Sequence variants of an antibody Fv against a peptidyl-prolyl cis-trans isomerase

The target, a peptidyl-prolyl cis-trans isomerase: MTAEVKIDDIVVGDGKAAARGALVTAHYRGWLEDGTEFDSSHKRGEPFRCVLSNNKVIQGWILGLHGMQVGGTRKLWVPAALAYGERQVGLIPPHSNLIFEIELLEVLTRD

The starting Fv: VH: EVQLQQSGAELVKAGASVKLSCPASGLNSMIPESHWVKQRPEQGLEWIGRINLINGETKFDPKFQGKATITADTSSNTAYLQLSSLTSEDTAVYYCARGNGLAMHYWGQGTTLTVSS VL: DIQMTQSSSSFSVSLGDRVTITCKATEDIYLFLAWYQQKPGSAPRLLISGVKYLQTGVPSRFSGSGSGKDYTLSITSLQTEDVATYYCQQDYSDVVTFGGGTKLEIK

The two are predicted to dock like this:
Amino acid sequence: MTAEVKIDDIVVGDGKAAARGALVTAHYRGWLEDGTEFDSSHKRGEPFRCVLSNNKVIQGWILGLHGMQVGGTRKLWVPAALAYGERQVGLIPPHSNLIFEIELLEVLTRD
Amino acid sequence: EVQLQQSGAELVKAGASVKLSCPASGLNSMIPESHWVKQRPEQGLEWIGRINLINGETKFDPKFQGKATITADTSSNTAYLQLSSLTSEDTAVYYCARGNGLAMHYWGQGTTLTVSS
Amino acid sequence: DIQMTQSSSSFSVSLGDRVTITCKATEDIYLFLAWYQQKPGSAPRLLISGVKYLQTGVPSRFSGSGSGKDYTLSITSLQTEDVATYYCQQDYSDVVTFGGGTKLEIK
């Protein structure tokens, strides 16, 4: 049995597709299942940039953004096993499933 | 707003140990790495190591292996640096920083450690 | 470990100058390069991540470029507040390394 990310494409983009190893630029909001917002790049006033690889971002993003195209908006349900697992991280309690809404702004790959 | 408010200056005898703290507020949960950086007077920046908040793994520059221990209490958003067997070479400013493997986005103000003989 | 070399430890500069600071890696570091500014008595401040992406609040007179092993930070029309020490940094390997720093000084 394998934990899975649930994906809902709110807007399908038409730009470059994200894949493992890509540098992505995104805006996002994150919530606990009870509706508590634990994080927002919009509230910080700047996009978030990360590489979709192990140890650089949670597994739920690597799996959930795979194939997503620039210009798109995607809602993800991420099980705790693909997020922070047993660890408490700020407002995120241990064993928390997470909900994200992600707007993909840019994808950069090496060649 | 993200703020890293490091613990205050320390004056410690050679041979002792010290534990420096770096509580964070307003933390971006998607910034998974906590780093420690040493800067001796009028010298450059030296990376000590990091802890990955996703999985708890640590990594160190080999020159600090055995000297430095990095831990975190993720419930309080606090990273710690412990230095052992202090010598005059450990006299420096110690910065904590948070990053995502591209850059260290947020920096603390630094903690001055002075090691006396 | 990947070593980062900044070829000049200091530059004497004038206000309004175009300044170019270079950084060379011992291995290809791809997109894992950042630039920091540090003023005396202060923590380093991130200027640029991913070779060329300006951090929010950094003036547009700063720019970054490069690939492979060779990277540059450029400052157009140098201002008084740009007098500082600049460090490059790679995070491609498991061990992060900084360049030795380049200090800008007013003539």

Residues are numbered sequentially along each chain, and those of the antibody are marked heavy or light. All structures, and the effect of every mutation, came from computational prediction rather than measurement.

The site centered on a pocket lined by target Y28, F48, W61 and F100, which held heavy M30 of CDR-H1. Next to it, heavy S29 hydrogen-bonded to target D39 and Y84. CDR-H2 lay against the target loops bearing N55 and R87, while heavy E33 and light D91 formed salt bridges with target K56. CDR-H3 and the light chain covered a neighboring target surface that included L23, R49, E106, L108 and R110. Each mutant was made from, and compared with, the best design so far, called the incumbent.

The first mutant carried heavy M30→F, and its computed binding went down. Methionine had nestled among the aromatic residues of the pocket, whereas the phenylalanine mutant could not be placed with confidence. A rigid ring may fit poorly where a flexible chain can bend to follow the walls. The starting design remained the incumbent.

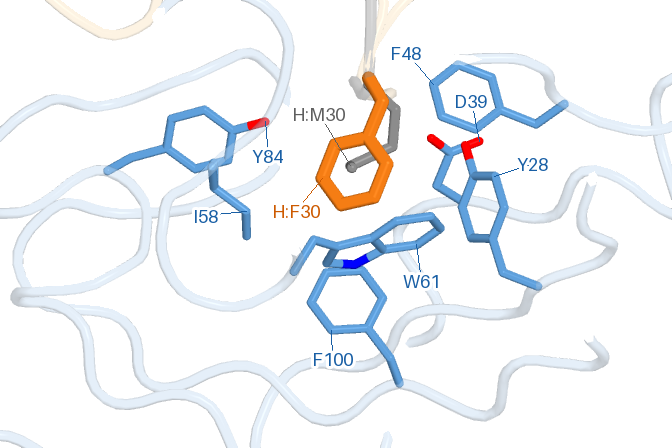
Heavy M30→F among target Y28, F48, W61 and F100, with the old side chain in gray, the new one in orange and target residues in blue. Each close-up shows one of several predicted models, with close polar atoms joined by dashes; the text goes by what most predictions agree on, which may be fewer bonds.

The next mutant combined heavy M30→Q, heavy L102→V and light L31→F, and its predicted affinity was higher. Glutamine still lay against target Y28, F48 and W61 but no longer against F100. Valine only grazed target L23 and V51, where leucine had rested on L23 and R49. Light F31 kept the contacts with target L23 and L108 and extended them to T109 and R110. That broader coverage was a plausible source of the gain, although no mutation was isolated. All three were carried forward.

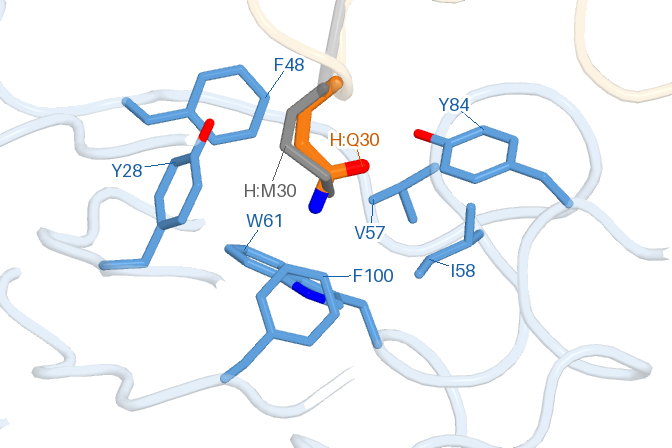
Heavy M30→Q with target Y28, F48, W61 and F100.

With light Y30→F, computed binding went down. Tyrosine had lain against target R110, and phenylalanine scarcely reached it. Since the two differ only by a hydroxyl, that polar group probably helped hold the ring beside the arginine. The tyrosine was kept.

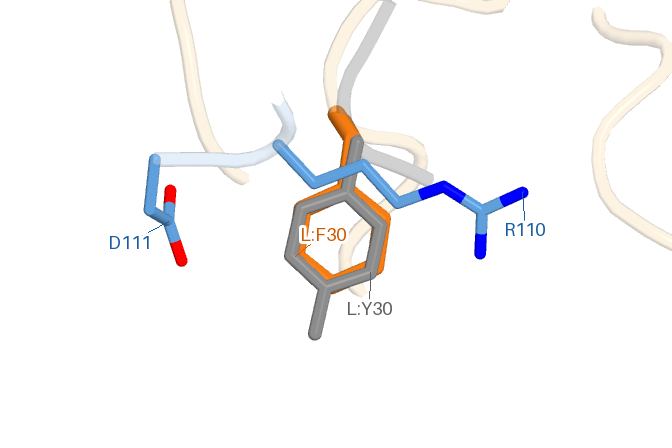
Light Y30→F beside target R110 and D111.

A mutant bearing heavy Q30→V, heavy E33→W and light D91→G was expected to be a much weaker binder. In the incumbent, heavy Q30 occupied the pocket, heavy E33 paired with target K56, and light D91 lay just within reach of that lysine. The mutant gave no reliable model of the complex. Removing both acids near a positive charge could have been costly, as could putting a short, branched valine in the pocket, but these effects could not be separated.

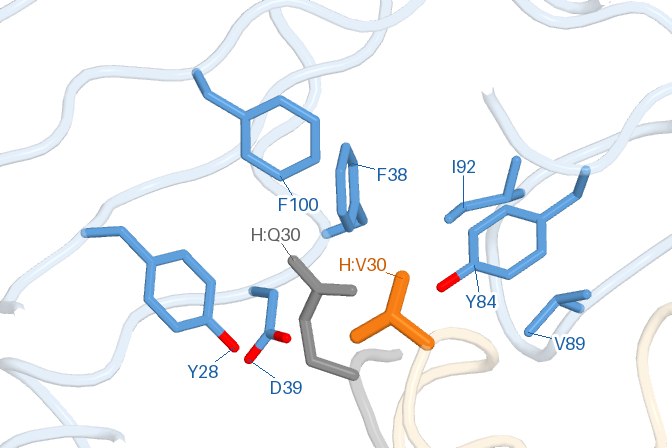
Heavy Q30→V, laid onto the earlier design's pose, with target Y28, F38, Y84 and F100.

Light F31→T alone made predicted affinity much lower. The phenylalanine had spread across target L23, L108, T109 and R110, and with threonine the binding arrangement became uncertain. A small, polar side chain presumably could not cover the two leucines as the ring had. Light F31 stayed.

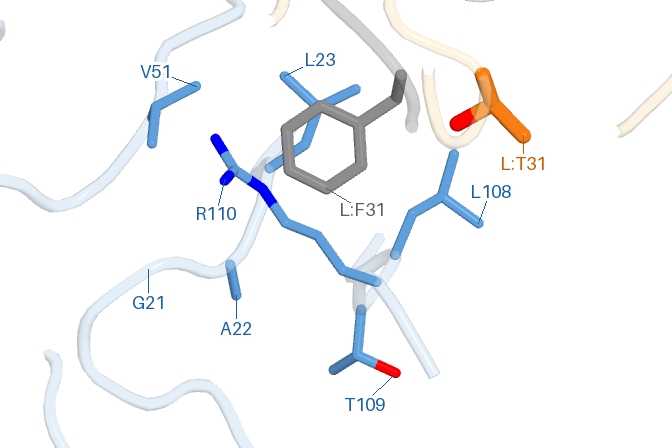
Light F31→T facing target L23, L108, T109 and R110.

Heavy N100→K, light Y53→F and light Y92→L were made together, and computed binding went down. Heavy N100 had hydrogen-bonded to the backbone of target R49; lysine instead leaned on target F48 and brought its positive charge close to R44. Light F53 lay against target R49, E106 and L108 but lacked tyrosine's hydrogen bond to E106. Light position 92 only brushed target R110 with either residue. The lost hydrogen bonds and added repulsion probably outweighed the new packing, including that of heavy E33 against target K56, and the incumbent stood.

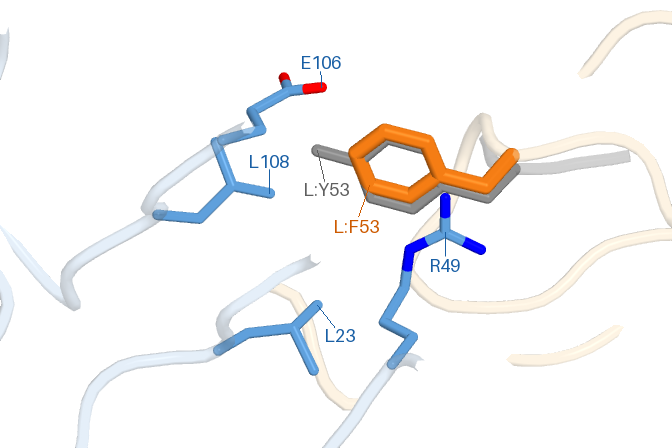
Light Y53→F with target L23, R49, E106 and L108.

For the combination of heavy S29→D, heavy E57→Y and light Y30→K, predicted affinity was much lower. Heavy S29 had fitted against target F38 and Y84 and hydrogen-bonded to D39, heavy E57 had skimmed target N55, and light Y30 had rested on target R110. The new contacts could not be assigned reliably. Charge repulsion was a reasonable guess, because the mutations put an acid near target D39 and a base near target R110.

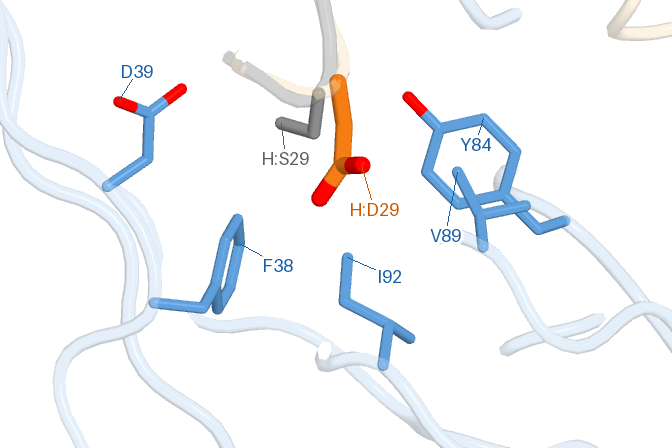
Heavy S29→D near target F38, D39 and Y84.

Heavy L53→R, heavy G101→S and light G50→L together sent computed binding sharply down. The original residues had made only glancing contact with target R87, K56 and L23, respectively, and the mutant had no trustworthy bound structure, so the contacts did not explain the loss. The glycines may have occupied places too tight for a side chain, or the new arginine may have repelled target R87.

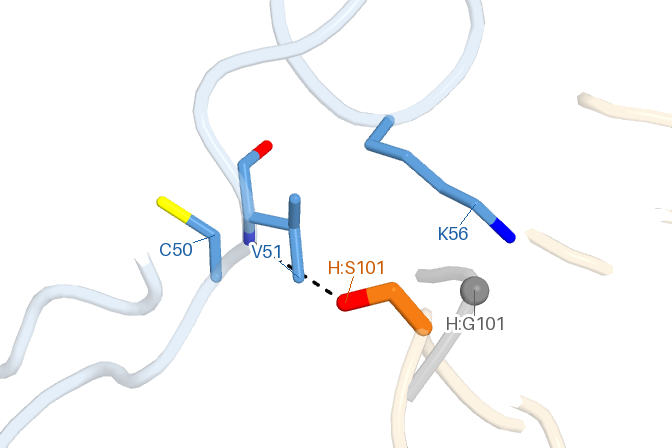
Heavy G101→S near target C50, V51 and K56.

The mutant with heavy P32→T, heavy V102→W and light Y53→I was also expected to be a far weaker binder. Heavy P32 had pressed against target K56, heavy V102 had lightly met target L23 and V51, and light Y53 had covered target L23 and R49 while hydrogen-bonding to E106. How the mutant would sit on the target was unclear. A loosened CDR-H1, an oversized tryptophan and the missing tyrosine were all possible causes.

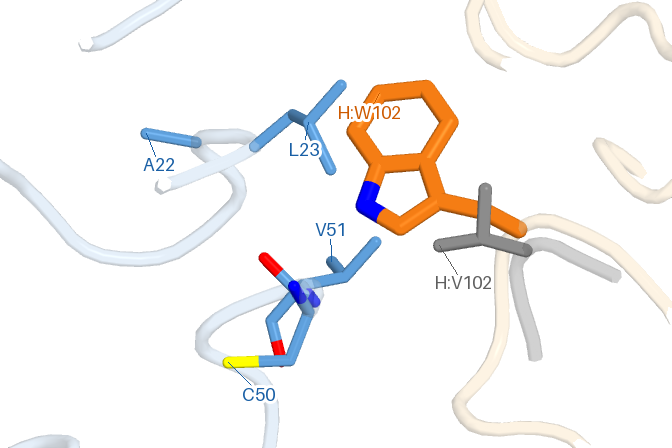
Heavy V102→W with target A22, L23, C50 and V51.

When heavy E57→H was combined with light F31→L and light Y53→F, predicted affinity was much lower, and the incumbent again stood. No dependable complex emerged. Heavy E57 had been marginal to the interface, but the light-chain mutations removed the ring that reached target T109 and R110 and the hydroxyl that bonded to target E106. Light L31 and light F53 had each appeared in designs with a defined interface, so the size of this loss may have reflected the combination.

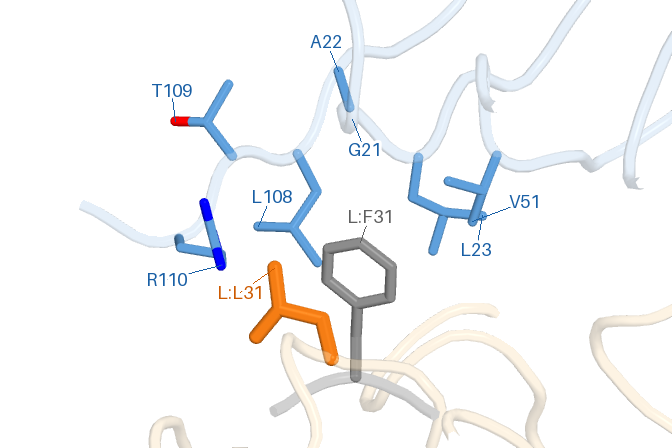
Light F31→L facing target L23, L108, T109 and R110.

Heavy Q30→M restored the starting residue at that position, and computed binding went up. Methionine kept glutamine's contacts with target Y28, F48 and W61 and added I58 and F100. Elsewhere, heavy G101 gained a backbone hydrogen bond to target K56, and light Y53 reached target L108. Both side chains are flexible and similar in length, so the pocket apparently preferred a nonpolar thioether to an amide. The result also implied that the earlier gain had come from light F31, heavy V102 or both. This mutant became the incumbent.

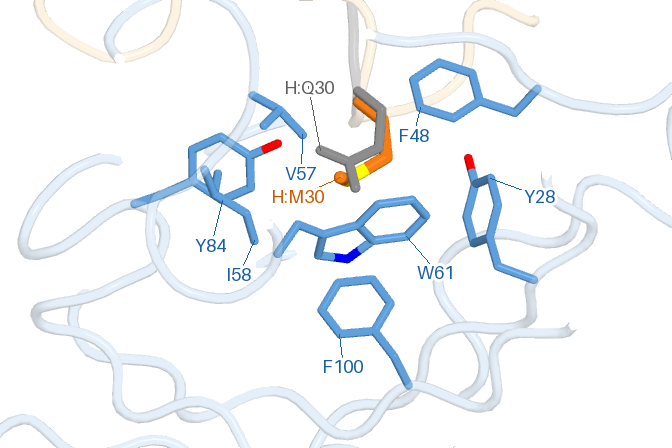
Heavy Q30→M among target Y28, F48, I58, W61 and F100.

Heavy N28→Y, heavy V102→T and light Y53→N gave a mutant with much lower predicted affinity. Heavy N28 had lain against target R44, whereas tyrosine found no consistent partner. Threonine at heavy 102 made the same faint contacts as valine. Light N53 touched and hydrogen-bonded to target R49 but gave up L23, E106 and L108. The bond from heavy G101 to target K56 and the contact of light Y30 with target R110 also disappeared, so the loss seemed to be spread across both chains.

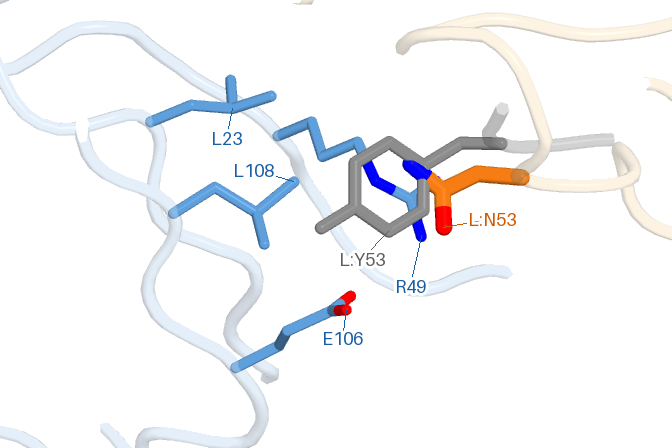
Light Y53→N with target L23, R49, E106 and L108.

With light Y53→D alone, computed binding went down steeply. Aspartate formed a salt bridge with target R49, but it lost tyrosine's packing against target L23 and L108 and set a negative charge beside E106, where there had been a hydrogen bond. Heavy S29 also lost contact with target F38. The salt bridge evidently could not replace a residue that suited both the nonpolar and the charged parts of this surface, and light Y53 was retained.

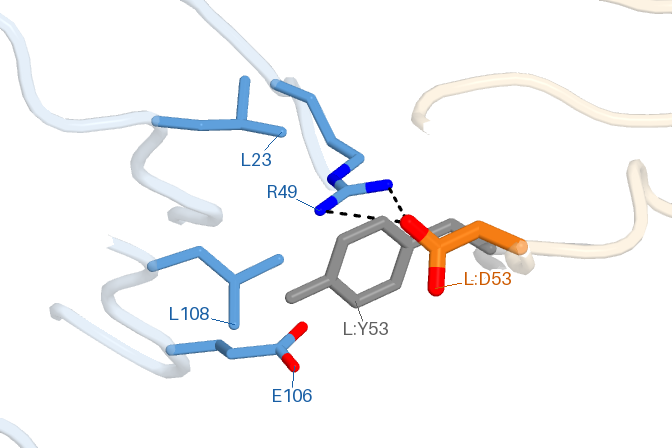
Light Y53→D with target L23, R49, E106 and L108.

Heavy N55→E left predicted affinity essentially unchanged. The asparagine had hydrogen-bonded to target N55, while the longer glutamate only grazed target N55 and R87. Heavy I54 gained contact with target N55, and heavy G101 lost its bond to target K56. These small changes may have offset one another, and the mutation was not carried forward.

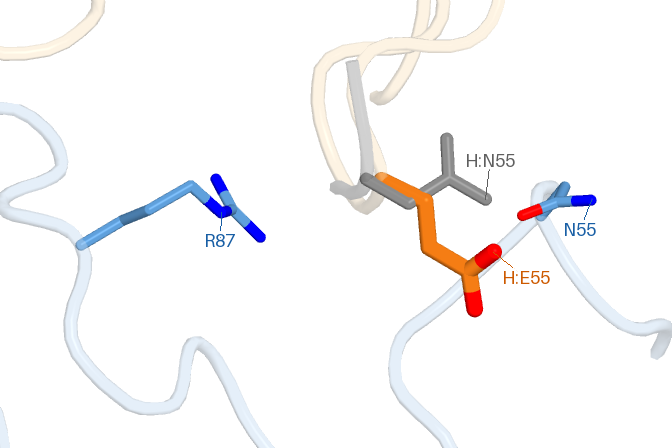
Heavy N55→E near target N55 and R87.

The mutant combining heavy N52→S, N55→D and G56→L was expected to be a stronger binder. Heavy S52 preserved the hydrogen bond to the backbone of target N55, and heavy D55 likewise kept a hydrogen bond to that residue. Heavy L56 lay against target R87, where glycine had made no lasting contact. Heavy E33 and I54 gained packing against target K56 and N55, respectively, and heavy S75 formed a main-chain hydrogen bond with target Q88. Against this, heavy M30 lost contact with target I58, and heavy Y106 lost a hydrogen bond to target E46. Leucine can cover the aliphatic part of an arginine, which may have helped, but the gain could be assigned only to the set. This mutant became the incumbent.

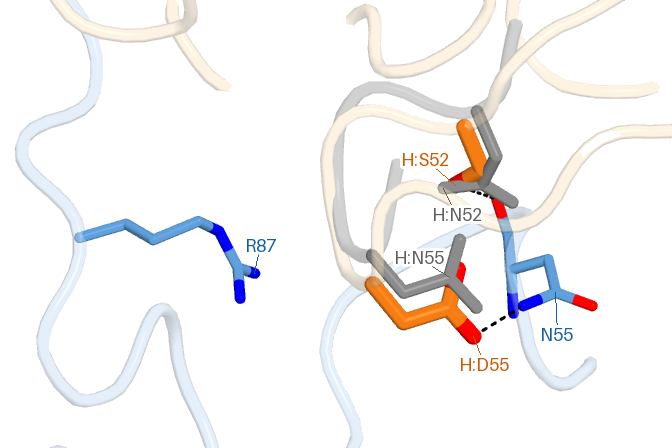
Heavy N52→S and heavy N55→D with target N55 and R87.

After heavy S52→Y, computed binding stayed about level. Tyrosine still rested on target N55 but lost serine's hydrogen bond to its backbone. The packing of heavy S29 against target F38 and of heavy E33 against target K56 also went, as did the bond between heavy S75 and target Q88. The contacts did not explain why these losses cost so little. The serine was kept.

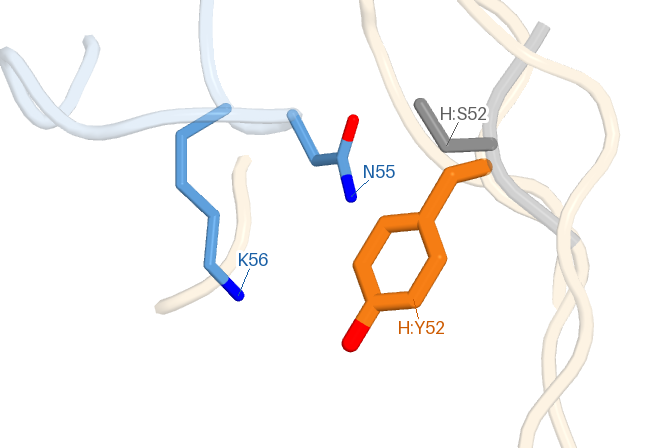
Heavy S52→Y beside target N55 and K56.

The best design overall therefore differed from the start by heavy N52→S, N55→D, G56→L and L102→V and by light L31→F. Its predicted affinity was much higher than that of the starting Fv, and its interface was modelled with confidence.

Its sequence was: VH: EVQLQQSGAELVKAGASVKLSCPASGLNSMIPESHWVKQRPEQGLEWIGRISLIDLETKFDPKFQGKATITADTSSNTAYLQLSSLTSEDTAVYYCARGNGVAMHYWGQGTTLTVSS VL: DIQMTQSSSSFSVSLGDRVTITCKATEDIYFFLAWYQQKPGSAPRLLISGVKYLQTGVPSRFSGSGSGKDYTLSITSLQTEDVATYYCQQDYSDVVTFGGGTKLEIK

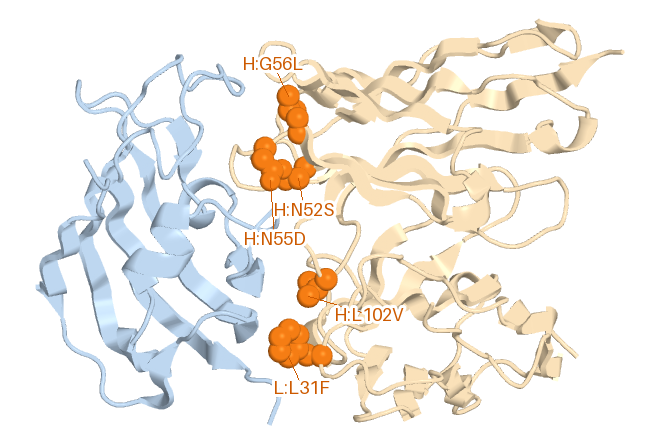
The whole final complex, with the target in pale blue, the Fv in pale orange and the side chains that differ from the start as orange spheres.

For this target, the predictions favored a flexible, nonpolar side chain in the aromatic pocket: at heavy 30, methionine outranked both glutamine and phenylalanine. Around the pocket, the best design kept a small hydrogen-bonding residue, heavy S29, at target D39, the acids heavy E33 and light D91 at target K56, and heavy N100 at the backbone of target R49, although these positions were varied only in combination. In CDR-H2, heavy S52, D55 and L56 were favored as a set facing target N55 and R87, and heavy 52 and 55 each tolerated another residue.

On the neighboring surface, the predictions favored aromatic residues from the light chain: phenylalanine at light 31 over target L23 and L108, tyrosine at light 30 against target R110, and tyrosine at light 53, with its ring on target R49 and its hydroxyl at E106. They argued against small, polar replacements at light 31 and 53, even one that offered a salt bridge. With less certainty, because other changes were involved, they also disfavored enlarging heavy G101 or light G50, placing acids near target D39 or E106, and placing bases near target R44, R87 or R110.